User: The target is a translation initiation factor 3 C-terminal domain-containing protein from a marine metagenome.

Target sequence: MEVGPGMKPPVCKIVDYGKLKYEEKKKQQQSKKKQHVVKLKEIRLRPRIDEHDLMTKLNRGRKFLEDGAKLKITLMFRGRELSRIDLGKLVMDRVLEELADVAEVEKDIPLEGRRMSIILNAK

Starting nanobody, numbered sequentially: QVQLVESGGGLVQAGGSLRLSCAASGNIRSIWFMGWYRQTPGSQRELVATIAGIDPDYAGNTNYVDSVKGRFTISGDNAKNTVYLQMSSLKPEDTAVYYCNLYGRTTRSSRLYDYWGQGTQVTVSS

In silico complex, binder last:
Amino acid sequence: MEVGPGMKPPVCKIVDYGKLKYEEKKKQQQSKKKQHVVKLKEIRLRPRIDEHDLMTKLNRGRKFLEDGAKLKITLMFRGRELSRIDLGKLVMDRVLEELADVAEVEKDIPLEGRRMSIILNAK
Amino acid sequence: QVQLVESGGGLVQAGGSLRLSCAASGNIRSIWFMGWYRQTPGSQRELVATIAGIDPDYAGNTNYVDSVKGRFTISGDNAKNTVYLQMSSLKPEDTAVYYCNLYGRTTRSSRLYDYWGQGTQVTVSS
């Protein structure tokens, strides 16, 4: 060893300080990561969507929720579809029924023009 | 429970105007659509006008059946949970019972539901 004569520094004290700073940084990074990593995924639906396409999208939405993402479901009314609001209601009823075991409604977003959305949280 | 109270119906001569009001009350968490429908005896209830939410400041939020375009205007007042139907240039064929509709949510976990008023009569004489 090139250091002068004498004792080596106590390794335990140096490790204790470094461990303390590392754990504070890790806690801060985990807080940032948790806050920053919450992702919002979106699925867009039309009132006239057929059953196969709906279930394909809902299965994808289920996977997003199971992975910890928030899920935005957007119902889009185009042209004369506002004369058939009943079809849109049926689609949204089905969405909520199919995802009830994995999700709860966080909020509604009714002010996106002819687009109505809900945001779902994972249970 | 949601309650819808319509007012403003009545008898008016052709070419005249009326303003219908619908006040919504009760445990309302969100409103997806409000609208007006009308019905004559022996016929199905017909859509007249809809508004997405109750904020008419966005022009794309309203829709009308072709027969009333340019004559009827739907609007809302968020502070009062109220929608209006301004009816102008009224014709005898506009005679009907007019119903207010709200499609929305009462609790965070509930389904979306339709709520209906009891109706208000509009009669347009020739």

Expert: All structures and binding outcomes here are computed, and none is backed by experiment.

User: The binder's Trp32, in CDR1, hydrogen-bonds to target Asp108 and lies against Met92, Met116 and Ile118, while its Tyr113, in CDR3, has no steady contact. Are tyrosine in place of Trp32 and glutamate in place of Tyr113 bad news for binding?

Expert: No, they are predicted to be good news, and this becomes the working design. Tyr32 keeps Asp108 and Met116, reaches target Ile109 and Pro110, and hydrogen-bonds to the Ser117 backbone. The pose shifts, and binder Tyr37 and Asn101 gain hydrogen bonds to target Lys89. Glu113 makes no steady contact, so the smaller ring at 32 is the likelier cause, though it isn't tested alone.

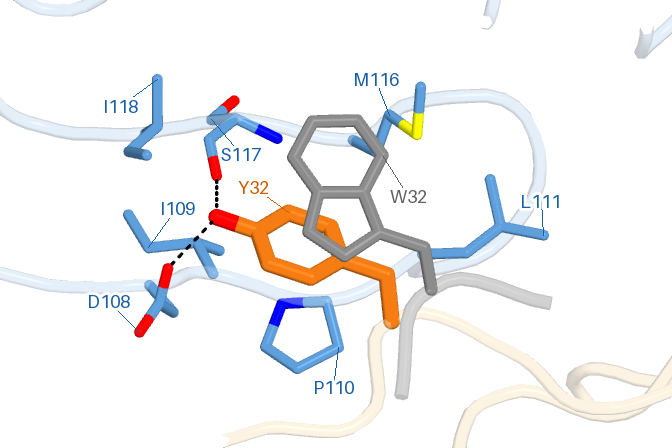
Tyrosine (orange) in place of Trp32 (gray), with target residues including Asp108, Pro110 and Met116 in blue. Dashes in these pictures mark polar contacts in a single prediction; only those that persist from model to model count as bonds in the text.

User: Phe33, in CDR1, rests on target Ile85 and Met116. Would leucine in place of Phe33 bind weaker or stronger than the working design?

Expert: Weaker, the model suggests. Leucine keeps those contacts and adds target Leu111, but binder Tyr37 loses its hydrogen bond to Lys89. The larger ring may hold the neighboring interface in register.

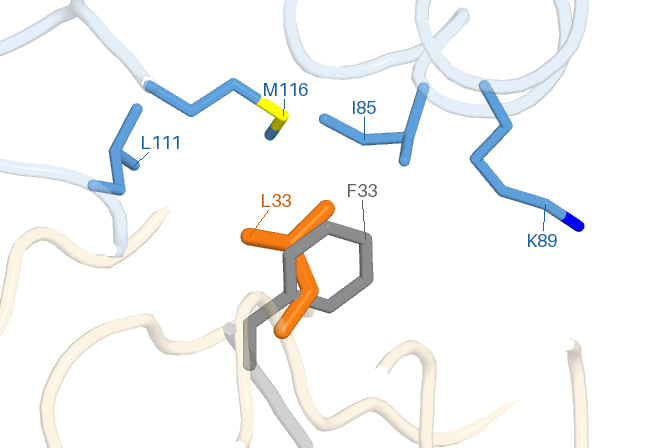
Leucine in place of Phe33, near target Ile85, Leu111 and Met116.

User: Binder Tyr32 lies along target Asp108 to Pro110, and Asp114, in CDR3, forms a salt bridge with target Lys89. Is a variant with serine in place of Tyr32 and glutamate in place of Asp114 better, worse or the same?

Expert: Far worse in the prediction, with no reliable placement on the target. Serine gives up much of the packing surface, and glutamate may hold its charge too far out. Either could be responsible.

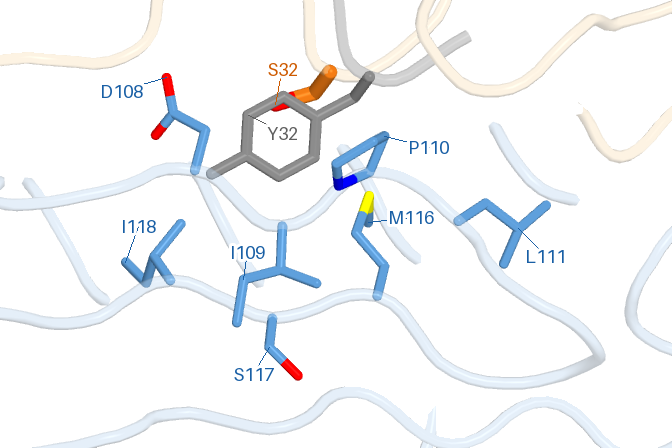
Serine in place of Tyr32, near target Asp108, Pro110 and Met116.

User: In CDR3, Arg105 contacts target Val105 and pairs with Asp108, while Ser110 grazes target Leu96 and Val105. Rank leucine in place of Arg105 plus phenylalanine in place of Ser110 against the working design.

Expert: The working design is predicted to bind far more strongly, and the variant's position is uncertain. Leucine cannot form the salt bridge, and phenylalanine may crowd a spot that serine only brushes.

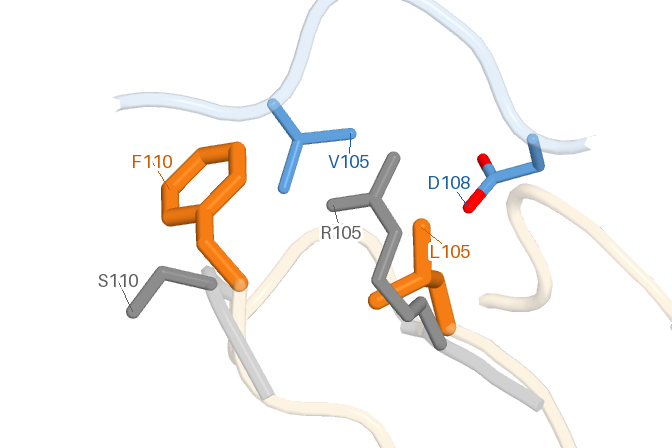
Leucine in place of Arg105 and phenylalanine in place of Ser110, laid onto the earlier pose near target Val105 and Asp108.

User: Binder Phe33 covers target Ile85 and Met116, and Asp114 pairs with Lys89. Do glutamine in place of Phe33 and glutamate in place of Asp114 do anything to binding?

Expert: Yes, they are expected to weaken it greatly, leaving no trustworthy pose. A polar amide probably suits that greasy patch poorly. However, Glu114 appears in both this variant and the Ser32 one, so it may be the common cause.

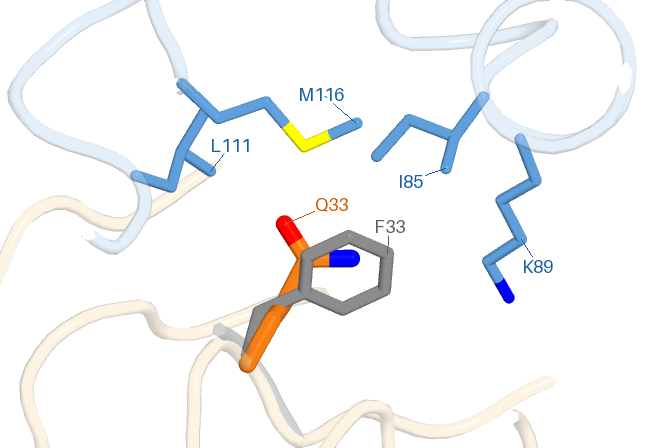
Glutamine in place of Phe33, laid onto the earlier pose near target Ile85 and Met116.

User: Binder Arg105 bridges to target Asp108, and Arg111, also in CDR3, skims Leu96 and Glu97. Identify the impact of tyrosine in place of Arg105 and leucine in place of Arg111.

Expert: Predicted binding strength drops sharply, and the model cannot settle on a complex. Both substitutions remove positive charge near acidic target residues. Losing the Asp108 salt bridge would explain both Arg105 variants, though each carries another change.

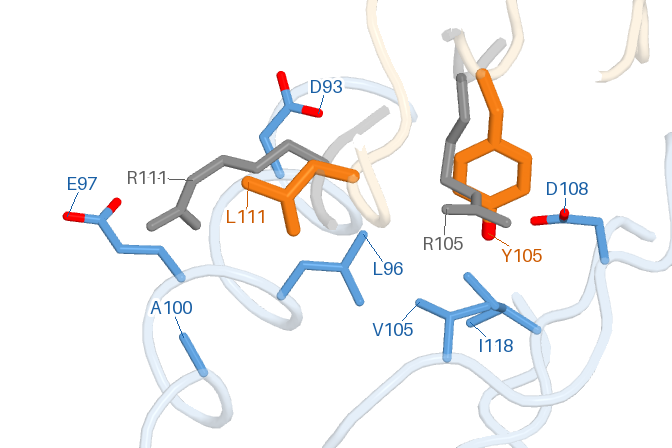
Tyrosine in place of Arg105 and leucine in place of Arg111, laid onto the earlier pose near target Glu97, Val105 and Asp108.

User: Ala52, in CDR2, touches target Leu111. Tyr103, in CDR3, lies on target Lys89 and hydrogen-bonds to Asp93. Are phenylalanine in place of Ala52 and methionine in place of Tyr103 bad news?

Expert: Yes, very bad news in the prediction, which offers no dependable pose. Methionine lacks the hydroxyl that reaches Asp93, and phenylalanine may not fit where alanine meets the target loop.

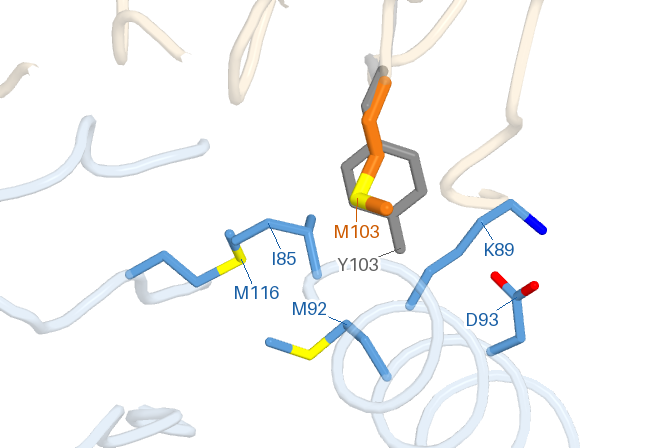
Methionine in place of Tyr103, near target Lys89, Met92 and Asp93.

User: Binder Tyr103 engages target Lys89 and Asp93, and Leu112, in CDR3, sits against Met92 and Leu96 on the same helix. Would histidine in place of Tyr103 with methionine in place of Leu112 bind weaker or stronger?

Expert: Much weaker, most likely, as no convincing complex is predicted. Histidine may be too short to reach Asp93. Methionine stays hydrophobic and seems the milder change, but their effects can't be separated.

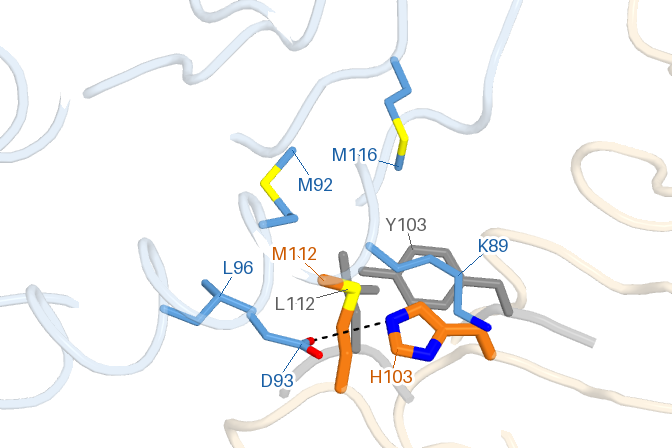
Histidine in place of Tyr103 and methionine in place of Leu112, near target Lys89, Asp93 and Leu96.

User: Binder Ala52 rests against target Leu111. Is aspartate in place of Ala52, alone, better, worse or the same?

Expert: Far worse by the model, which can no longer place the binder reliably. The substitution would put a negative charge beside a hydrophobic leucine and near target Glu112. Together with the Phe52 variant, this suggests a preference for something small and nonpolar.

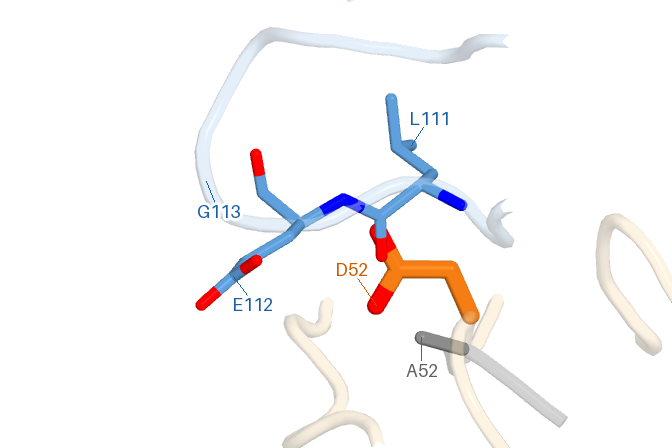
Aspartate in place of Ala52, near target Leu111, Glu112 and Gly113.

User: Asp57, in CDR2, has no lasting target contact, while binder Leu112 meets Met92 and Leu96. Rank tryptophan in place of Asp57 plus histidine in place of Leu112 against the working design.

Expert: The working design is predicted to be far stronger, and the variant's docking is unresolved. Histidine is probably too polar for that patch, although tryptophan could also disturb the shape of CDR2.

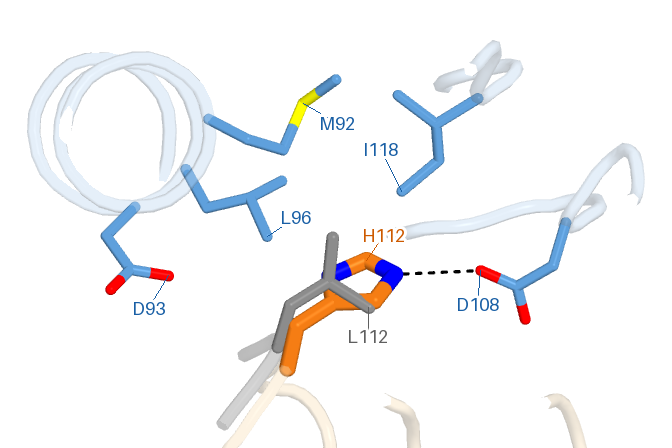
Histidine in place of Leu112, near target Met92, Leu96 and Ile118.

User: Ser30, in CDR1, hydrogen-bonds to target Asp108, and binder Tyr103 to Asp93. Do isoleucine in place of Ser30 and valine in place of Tyr103 do anything to binding?

Expert: Yes, they weaken predicted binding. Ile30 still touches Asp108 but cannot make the serine's hydrogen bond, and Val103 only grazes target Ile85. The pose shifts and binder Tyr32 loses Asp108 and Pro110. A new salt bridge from binder Arg29 to Asp108 apparently doesn't make up for these losses.

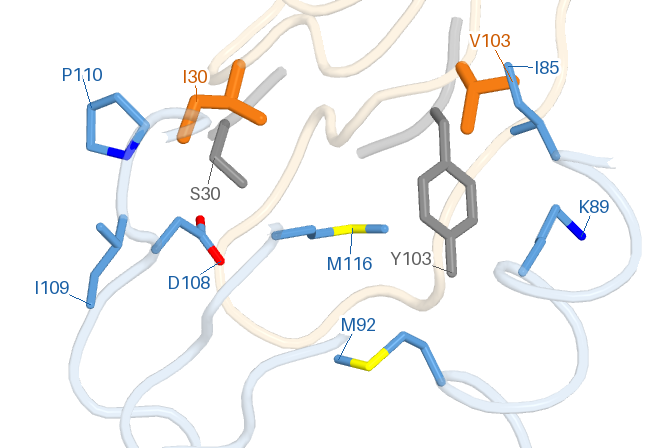
Isoleucine in place of Ser30 and valine in place of Tyr103, near target Ile85, Lys89 and Asp108.

User: Binder Leu112 contacts target Met92 and Leu96. Identify the impact of phenylalanine in place of Leu112.

Expert: Computed binding strength increases, and the substitution joins the working design. Phe112 keeps both contacts and extends to target Ile118, while binder Asn63 picks up Ser83. The larger ring probably fills the hydrophobic space between helix and strand more completely.

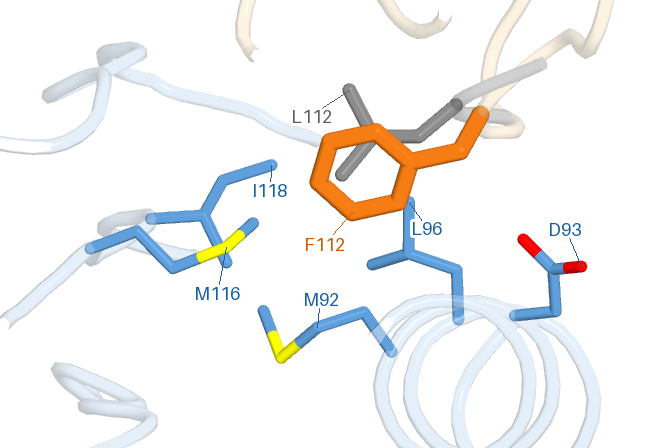
Phenylalanine in place of Leu112, near target Met92, Leu96 and Ile118.

User: Binder Phe112 now covers target Met92, Leu96 and Ile118, and Asp114 pairs with Lys89. Are arginine in place of Phe112 and arginine in place of Asp114 bad news?

Expert: Yes, predicted binding is far worse, with no credible arrangement of the chains. Arg112 would bring charge into a hydrophobic patch, and Arg114 would be expected to repel Lys89. Either might be enough.

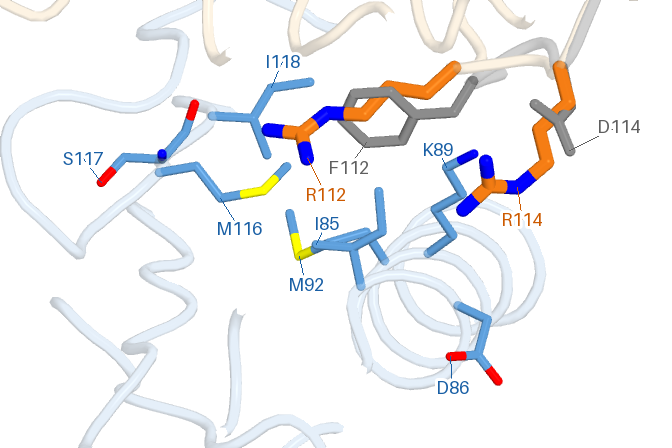
Arginine in place of both Phe112 and Asp114, laid onto the earlier pose near target Lys89, Met92 and Ile118.

User: Binder Tyr32 hydrogen-bonds to target Asp108 and the Ser117 backbone, and touches Ile109, Pro110 and Met116. Ile54, in CDR2, has no steady contact. Would leucine in place of Tyr32 and leucine in place of Ile54 bind weaker or stronger?

Expert: Stronger, according to the prediction, so both are carried forward. Leu32 gives up the tyrosine's hydrogen bonds but keeps Met116, and its backbone hydrogen-bonds to that of target Leu111. The pose shifts: framework Tyr37 and Leu47 settle onto target Ile85, and Leu47 onto Leu82, while some contacts go, including binder Thr50 with Ile85. A compact hydrophobic residue at 32 may allow a better overall fit. Leu54 stays off the target, but an indirect role can't be excluded.

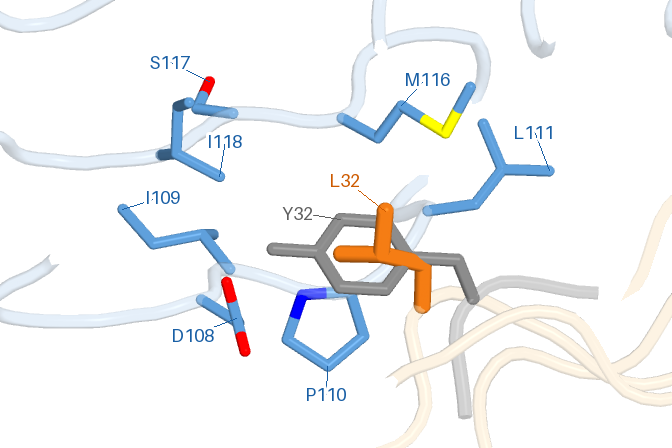
Leucine in place of Tyr32, near target Asp108, Leu111 and Met116.

User: Tyr58, in CDR2, lies on target Pro110 and Glu112, and binder Asp114 both touches and pairs with Lys89. Is tryptophan in place of Tyr58 with tyrosine in place of Asp114 better, worse or the same?

Expert: Far worse as modelled, and no clear binding mode emerges. Tyrosine removes the charge facing Lys89, and tryptophan may be too bulky for the target loop.

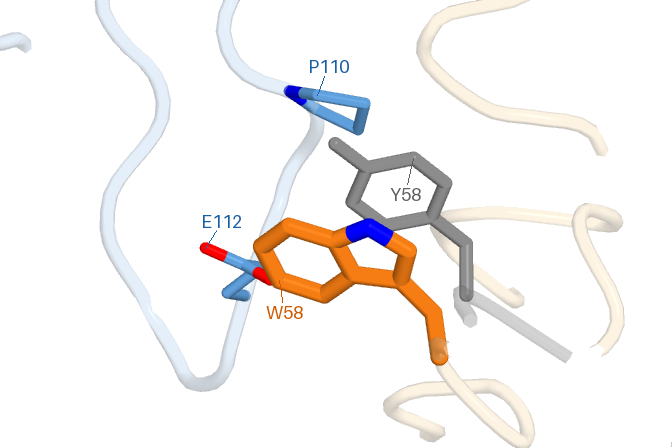
Tryptophan in place of Tyr58, laid onto the earlier pose near target Pro110 and Glu112.

User: Binder Asp114 holds that salt bridge to target Lys89. Rank phenylalanine in place of Asp114, alone, against the working design.

Expert: The working design is predicted to bind far more strongly. Phe114 does lie against target Ile85, Asp86 and Lys89, and binder Arg111 gains a salt bridge to Asp93. But Lys89 loses both its charged partner and its hydrogen bond from binder Tyr37. Added packing seems a poor substitute for that polar network.

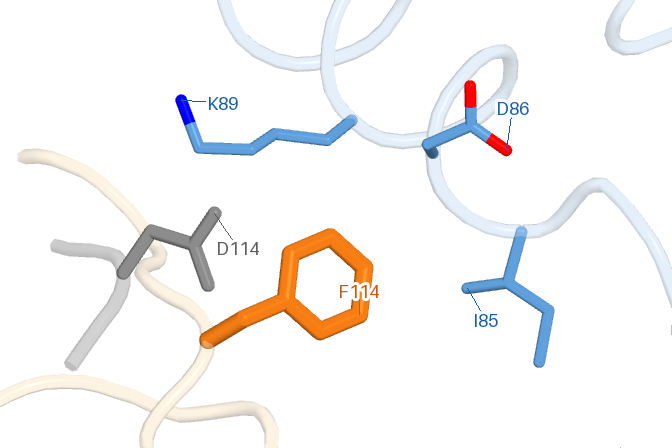
Phenylalanine in place of Asp114, near target Ile85, Asp86 and Lys89.

User: Which design comes out best, and what does this target want?

Expert: The best has leucine in place of Trp32, leucine in place of Ile54, phenylalanine in place of Leu112 and glutamate in place of Tyr113. Its modelled interface is confident, and it is predicted to bind far better than the start.

Final sequence: QVQLVESGGGLVQAGGSLRLSCAASGNIRSILFMGWYRQTPGSQRELVATIAGLDPDYAGNTNYVDSVKGRFTISGDNAKNTVYLQMSSLKPEDTAVYYCNLYGRTTRSSRFEDYWGQGTQVTVSS

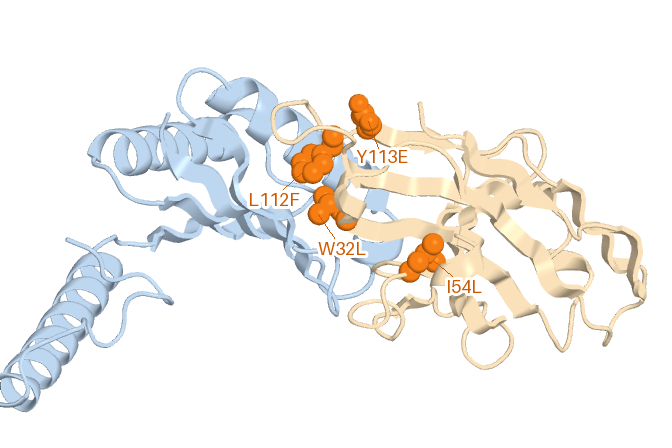
The whole final complex, with the target pale blue, the binder pale orange and side chains that differ from the start as orange spheres.

The predictions favor polar partners for the target's charged residues. Target Lys89 is held by binder Asp114, Tyr37 and Asn101, with Tyr103 lying along it and reaching Asp93. Target Asp108 takes a salt bridge from binder Arg105 and a hydrogen bond from Ser30.

Elsewhere they favor well-sized hydrophobic side chains on the binder: phenylalanine at 112 for target Met92, Leu96 and Ile118, phenylalanine at 33 for Ile85 and Met116, leucine at 32 for Met116, and alanine at 52 near Leu111. Framework Leu47 covers target Leu82 and Ile85, and binder Tyr58 covers Pro110.

The clearest things to avoid, each tested alone, are aspartate at binder position 52, phenylalanine at 114 and, less severely, leucine at 33. Replacing Arg105 or Tyr103, lengthening Asp114 to glutamate, or putting polar side chains at 32, 33 or 112 that cannot supply the hydrophobic packing also fares poorly in the predictions, though that evidence comes only from paired substitutions.